The starting design was an 89-residue minibinder that lay with its second and third helices against a cyanobacterial anti-sigma factor antagonist, or possibly one domain of that protein.

Target sequence: MPGFDKVSPLRIDREIGQHCQIFRLSGIFDVFSVPTFCRVLEKSVEENPRNSILDFTDVDLIDSSSFGVLVDLCKKIQKNGGTLQIVGSPRVARVIQCLRLEQFLSLQPSVDAALRNLEKS

Starting design: MEKEKELKELKKKAIEIIDELFENRDKYKTKESVELTDEQYDVFSKLFDLPEFKNLNDRLTFLDFLQFLDMGNEEKAKKYAEEFKKVLE

Structure prediction before any mutation:
């Protein structure tokens, strides 16, 4: 599959709740899908983005450029008083932990756990 | 001095792990990815806590190595292994 398409097959489904927005991602998050990801999330963050949850459970791959984008997005959201929580597959979580990115990326074991964490505020 | 000796040994072990993974990919390949042992991951976690690895891009070079190794792209895996080793210098 790599090298066949100009555009990565990343899908992003946005669900807007009363106190947060949930982005459910699937497919491959790599350099080719970064523009799509940024367009969706930057616009959403600008409109009303106090609390966001990125659900990567169905994401098969996150490349290095995409992790860089995630860290930058997290910093931008936190600077504006918001939160960003990541729900990942075990593989994604292991990579975040190995690279020591958990200080930038708040990992949660499930969307439900991420929602409960928001209620503690 | 003892801090420098410990750092040098950690860097040496990281290089040895990268070479082992590159040369013996099939031993570490599971279904779709190369999987390090917990002890191998611990070496890189300790390394990435050091001030020398404060720059995220340097840490991400290791991920590039793994991802091209996963894909079986030996040319790019070797490129990023060498780039990462330069960061260790």
């Amino acid at each position: 599959m790599p090298g066949f398409d100009k555009v990565s097959p990343l899908r992003i489904d946005r669900e807007i709740g009363q106190h947060c927005q949930i982005f459910r991602l699937s497919g491959i998050f790599d350099v080719f899908s970064v523009p799509t990801f940024c367009r969706v999330l930057e616009k959403s963050v600008e409109e009303n983005p106090r609390n966001s949850i990125l659900d990567f459970t169905d994401v098969d791959l996150i490349d290095s450029s995409s992790f860089g984008v995630l860290v930058d997005l997290c910093k931008k959201i936190q600077k504006n008083g918001g939160t960003l929580q990541i729900v990942g597959s075990p593989r994604v979580a292991r990579v975040i932990q190995c690279l020591r990115l958990e200080q930038f990326l708040s990992l949660q074991p499930s969307v439900d756990a991420a929602l409960r964490n928001l209620e503690k505020s | 001095m003892e801090k420098e000796k410990e750092l040098k040994e950690l860097k040496k072990k990281a290089i040895e792990i990268i070479d082992e993974l590159f040369e013996n990919r099939d031993k570490y390949k599971t279904k779709e990815s190369v999987e390090l042992t917990d002890e191998q991951y611990d070496v890189f976690s300790k390394l990435f806590d050091l001030p020398e690895f404060k720059n995220l891009n340097d840490r991400l070079t290791f991920l590039d190595f793994l991802q091209f190794l996963d894909m079986g792209n030996e040319e790019k895996a070797k490129k990023y292994a060498e780039e990462f080793k330069k960061v260790l210098e």

All structures and effects on binding described here came from computational prediction, and none was measured.

From the binder's third helix, Leu63 rested against the target's Ser64, Phe67, Val95 and Leu99, with Leu56 on target Val71 and Leu60 on target Ser64. The same helix offered hydrogen bonds from Arg59 to the backbone of target Leu99 and Arg100, from Asp64 to target Ser64, and from Gln67 to the backbone of target Ile62. From the second helix, Tyr41 lay on target Arg94 and Cys98, and Phe48 on target Leu99 and Arg100. The binder's Asp38, Asp49 and Asp70 formed salt bridges with target Arg94, Arg100 and Arg91, respectively.

Each step edited the template, meaning the best design up to that point.

Grafting L60I and L63Y onto the template greatly loosened its predicted grip. The leucines had shared target Ser64, and the variant had no reliable placement from which to read new contacts. Isoleucine branches close to the backbone, while tyrosine brings bulk and a hydroxyl to a largely nonpolar patch, so either could have been responsible.

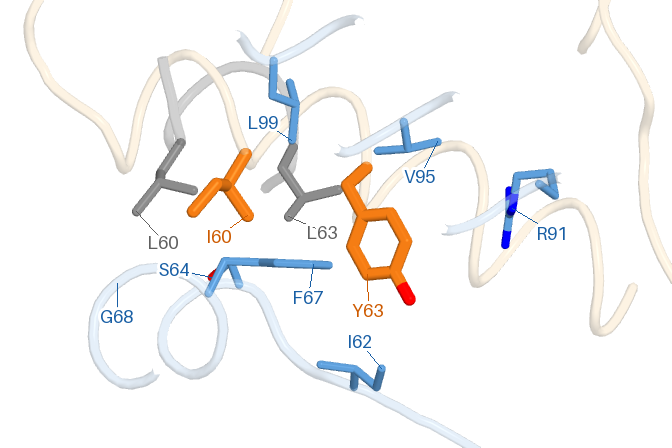
L63Y and L60I near target Ser64, Phe67, Val95 and Leu99, with old side chains in gray, new ones in orange and target residues in blue. The close-ups each come from a single predicted structure, whose polar contacts are dashed; only those that persist from model to model count as bonds in the text.

With L56D, the modelled association deteriorated sharply. Binder Leu56 had covered target Val71, and with aspartate no convincing complex emerged. A carboxylate pressed against a valine gives up water without gaining a partner, which probably explains the cost.

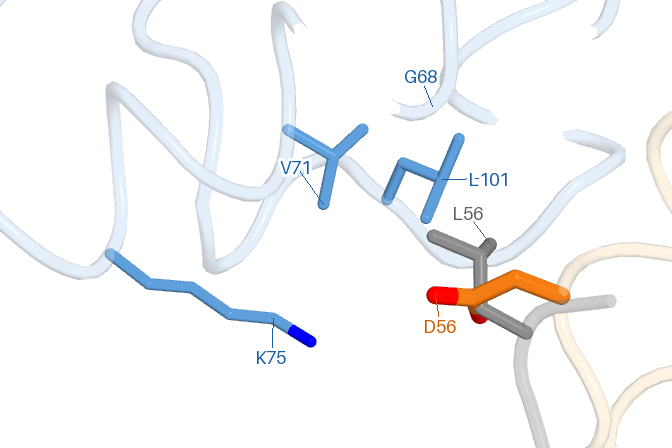
L56D beside target Gly68, Val71, Lys75 and Leu101.

The next edit was L60E, and the predicted hold became far looser. The binder's Leu60 had touched only target Ser64, yet the glutamate variant could not be placed with confidence. Target Phe67 and Leu99 lay close by, suggesting surroundings too oily for a charge.

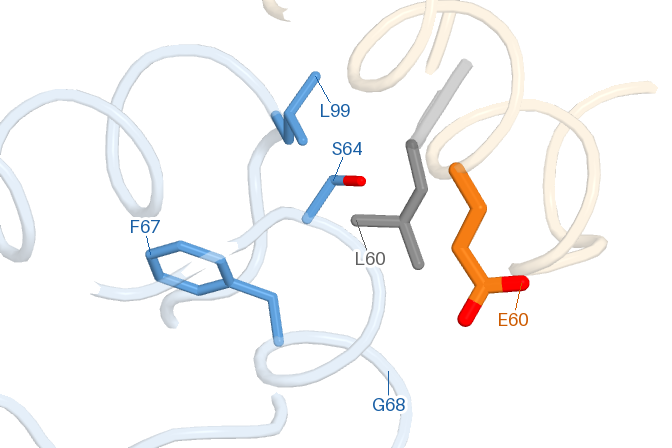
L60E among target Ser64, Phe67, Gly68 and Leu99.

Benchmarked against the template, the variant with F48R, D49A, L60R and D64S ranked far lower for predicted binding. It had no dependable pose. Arginines replaced two hydrophobic side chains, one beside target Arg100, and the aspartates that had bonded to target Arg100 and Ser64 were gone. The damage could not be assigned to any one edit.

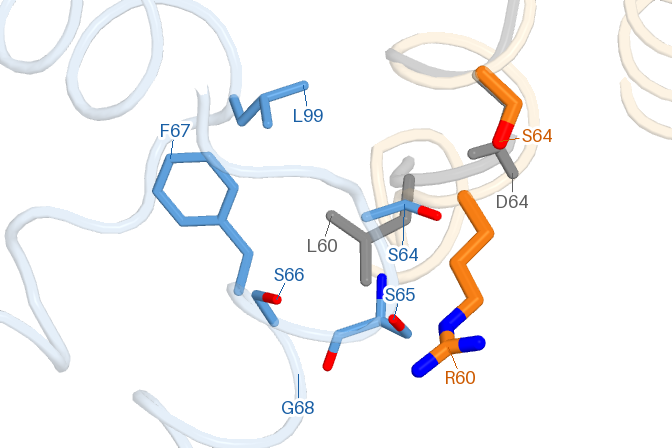
L60R and D64S near target Ser64, Phe67 and Leu99, with the variant laid onto the earlier design's pose.

Adding T37R, D38H, Y41F and F48I to the template weakened its computed grip severely, leaving its position uncertain. Binder Thr37 had made no lasting contact, but Asp38 had paired with target Arg94, and both aromatic residues had lain on the target. Removing an acid and adding a base near that arginine may have hurt, though the edits were not separated.

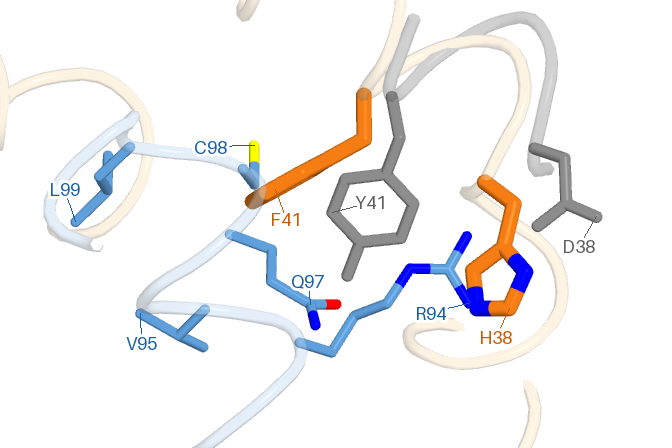
Y41F and D38H near target Arg94, Gln97 and Cys98, with the variant laid onto the earlier design's pose.

With L60F, the predicted association improved greatly. Where leucine had reached only target Ser64, phenylalanine also met Phe67, Gly68 and Leu99, and the binder's Leu56 picked up target Phe104. Glycine has no side chain and so leaves a hollow on a helix surface, which the flat ring plausibly filled. A nonpolar cavity would also account for the poor showing of the charged variants here. This design became the template.

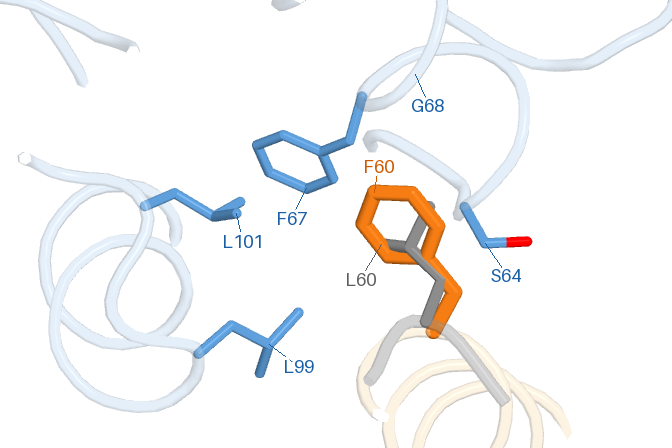
L60F among target Ser64, Phe67, Gly68, Leu99 and Leu101.

The following step combined E32L, S33Q, Y41F and M71K, and the modelled hold grew tighter. The binder's Phe41 kept tyrosine's contacts with target Arg94 and Cys98 and added Gln97, while its Leu36 gained a backbone hydrogen bond to Arg94. Gln33 lay on target Arg91, as serine had. Leu32 gave up glutamate's faint touch on that arginine, and position 71 stayed free of steady contact. No edit could be credited alone, but Y41F now seemed an unlikely sole cause of the earlier setback. All four were carried forward.

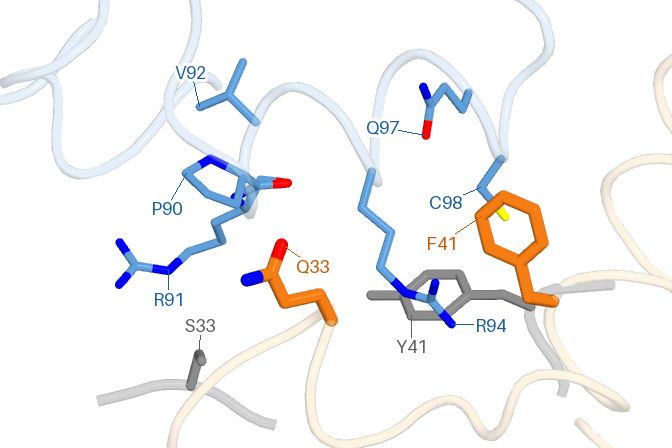
Y41F and S33Q near target Arg91, Arg94, Gln97 and Cys98.

Against this template, the F44P and F62Q variant ranked far lower for predicted binding and found no trustworthy pose. Both phenylalanines had merely grazed the target, around Cys98, so lost contacts explained little. Proline disrupts helices, and glutamine replaces an oily ring with a polar group, so the binder's own fold may have suffered.

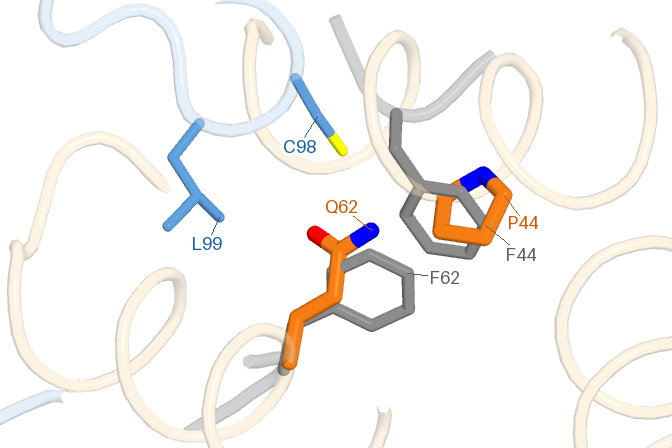
F62Q and F44P near target Cys98 and Leu99.

Grafting F44I onto the template left its predicted grip about the same. Isoleucine settled more fully on target Cys98 than the ring had, while binder Leu63 lost target Val95. Position 44 apparently did not need an aromatic side chain if the replacement stayed hydrophobic. The edit was not kept.

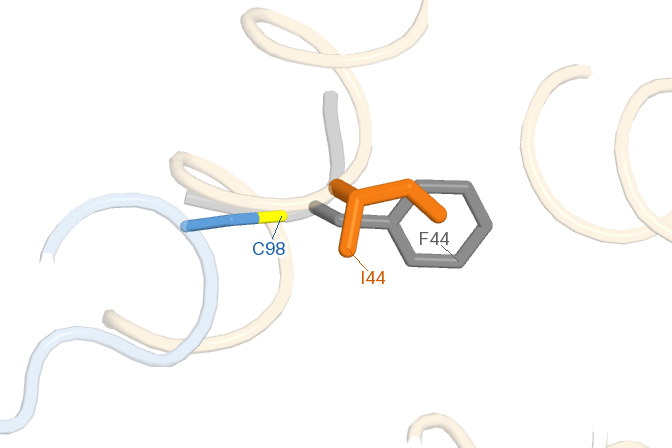
F44I beside target Cys98.

With F41I and L50F, the computed association seemed to hold steady. The binder's Ile41 met the same target Arg94, Gln97 and Cys98 as phenylalanine, and position 50 made no lasting contact in either form. Extra touches appeared, including binder Phe44 on target Cys98 and binder Ser45 on target Arg100, but brought no clear benefit. The template stayed.

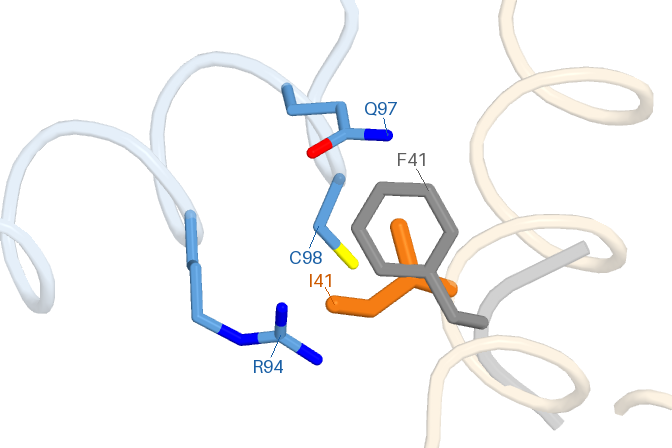
F41I against target Arg94, Gln97 and Cys98.

Next came D49S, which made the predicted hold neither tighter nor looser. Serine only brushed target Arg100, where aspartate had formed a salt bridge, and the binder's Leu56 and Phe60 lost target Leu101 and Leu99, respectively. Exposed salt bridges often contribute little because water competes for both charges, and that may have applied here. Asp49 was retained.

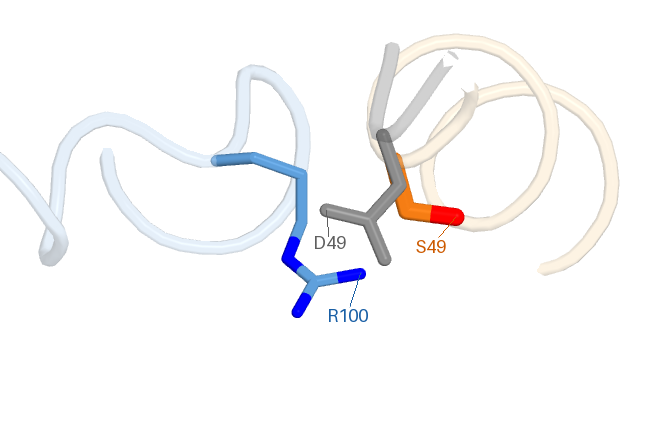
D49S beside target Arg100.

Compared with the template, the variant carrying Q33S, S45D, F48Y and L56A ranked far lower for modelled binding, with no credible placement. Alanine is too short to cover target Val71, Leu101 and Phe104 as binder Leu56 had, making it a reasonable suspect after L56D. However, the other edits altered side chains facing target Arg91, Cys98, Leu99 and Arg100, and could have contributed.

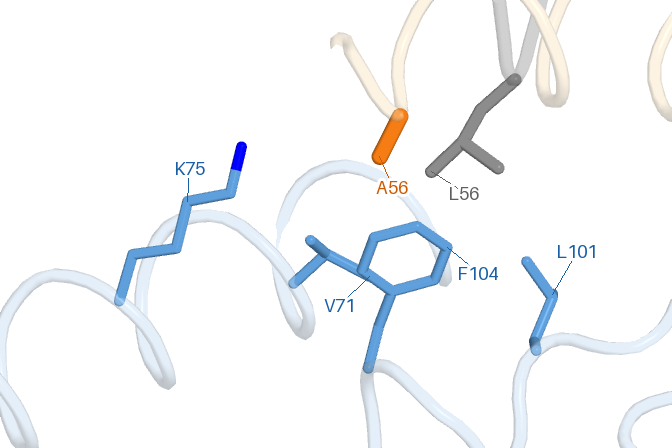
L56A near target Val71, Lys75, Leu101 and Phe104.

Introducing K5E left the template's expected grip essentially unchanged. This position on the binder's first helix had no steady contact as lysine or glutamate, so the charge reversal was presumably too remote to matter. It was not adopted.

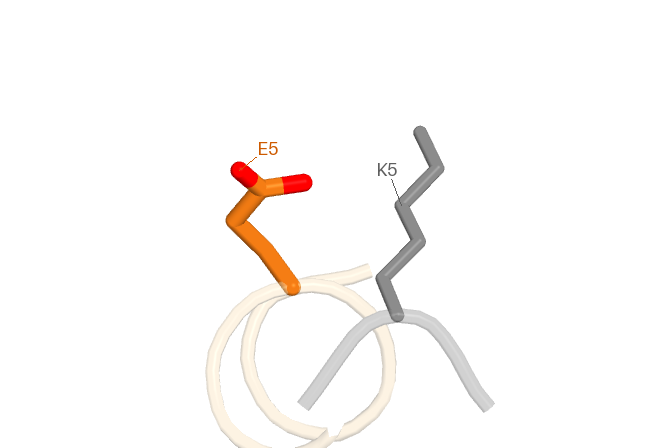
K5E, with no target residue close enough to be drawn.

With E35D and D70A, the predicted association improved. Binder Glu35 had lacked a regular partner, but the shorter aspartate formed a salt bridge with target Arg91. Binder Asp70, that arginine's original partner, had already lost steady contact in the template, and alanine made none either. The binder's Leu32 also gained target Asp60, while its Phe48 left target Arg100. The new bridge was a plausible cause, although neither edit was tried alone. Both entered the template.

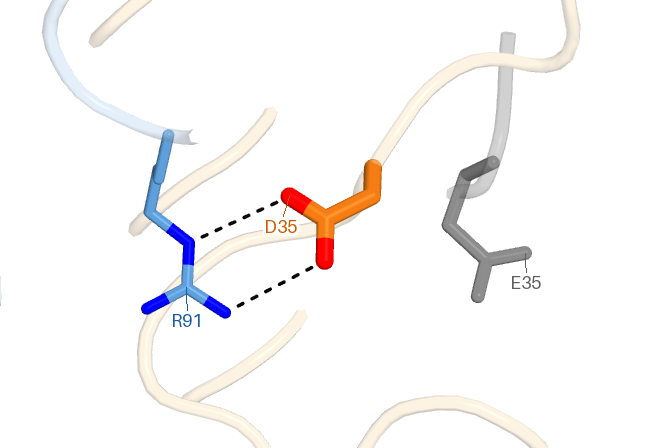
E35D beside target Arg91.

The edits K29Q and L63F made the computed hold looser. Binder position 29 had no steady contact before or after. Phe63 kept all of leucine's partners and added target Asp63, and binder Phe48 regained target Arg100, but binder Gln67 slipped off target Leu61. The ring may have crowded a space that leucine already filled, in keeping with the earlier L63Y variant, though each aromatic came with a second edit. The template was unchanged.

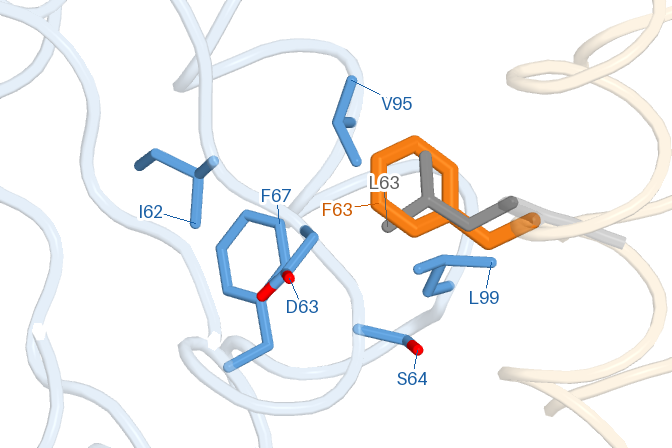
L63F among target Asp63, Ser64, Phe67, Val95 and Leu99.

Set against the template, the L32I, F41L, S45M and D64V variant ranked far lower for predicted binding. The binder's Ile32 kept target Leu61 but lost Asp60, and its Leu41 kept Cys98 but lost Arg94 and Gln97. Val64 could not make aspartate's hydrogen bond to target Ser64. Binder Leu56 and Phe60 also came away from target Val71 and Leu101, respectively. Met45 lay more fully on target Gln97 and Arg100 than serine had, but the scattered losses apparently outweighed that gain.

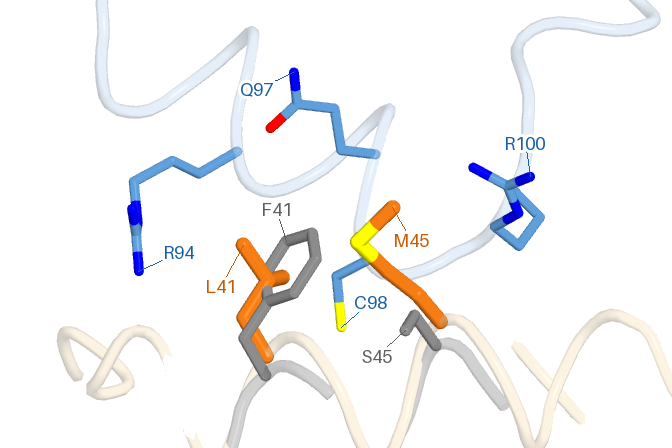
F41L and S45M near target Arg94, Gln97, Cys98 and Arg100.

Grafting D49S and K54N onto the template left its modelled grip much as it was. Binder Ser49 still touched target Arg100 without the salt bridge, and binder Ser45 gained a hydrogen bond to that arginine. Asn54 skimmed target Gln103, where lysine had made no steady contact. The binder's Leu56 lost target Val71 and Leu101, and its Phe60 lost Leu99, with a lack of effect that the contacts did not explain. Neither edit was kept.

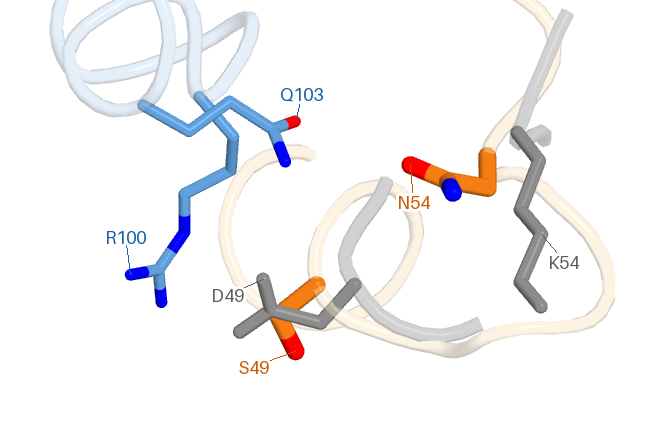
D49S and K54N near target Arg100 and Gln103.

The best design overall was therefore the template carrying E32L, S33Q, E35D, Y41F, L60F, D70A and M71K. Its predicted binding was far better than the starting design's, and its interface was modelled with confidence.

Final design: MEKEKELKELKKKAIEIIDELFENRDKYKTKLQVDLTDEQFDVFSKLFDLPEFKNLNDRFTFLDFLQFLAKGNEEKAKKYAEEFKKVLE

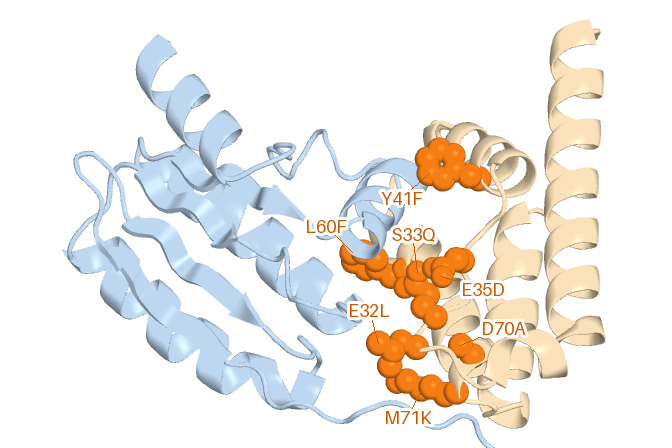
The whole final complex, with the target in pale blue, the binder in pale orange and side chains that differ from the start as orange spheres.

The predictions favored, above all, a close hydrophobic fit to the target surface formed by Phe67, Gly68, Val71, Val95, Leu99, Leu101 and Phe104. On the binder, that meant phenylalanine at 60, the only edit to bring a gain by itself, flanked by leucines at 56 and 63. Charge at 56 or 60 was strongly disfavored. Designs with alanine at 56, an aromatic at 63 or any replacement for Phe48 also fared worse, always alongside other edits.

Around that core, the models favored a nonpolar side chain at binder position 41 that spanned target Arg94, Gln97 and Cys98, as phenylalanine and isoleucine did. The best design also paired its Asp35 and Asp38 with target Arg91 and Arg94, and kept hydrogen bonds from its Arg59, Asp64 and Gln67, though none of these was tested singly. The salt bridge to target Arg100 appeared dispensable. Binder positions 44 and 62 seemed safest left hydrophobic, with proline kept out of the helix. Throughout, the predictions rewarded side chains whose shape and polarity suited the local surface, and extra contacts alone were no assurance of a gain.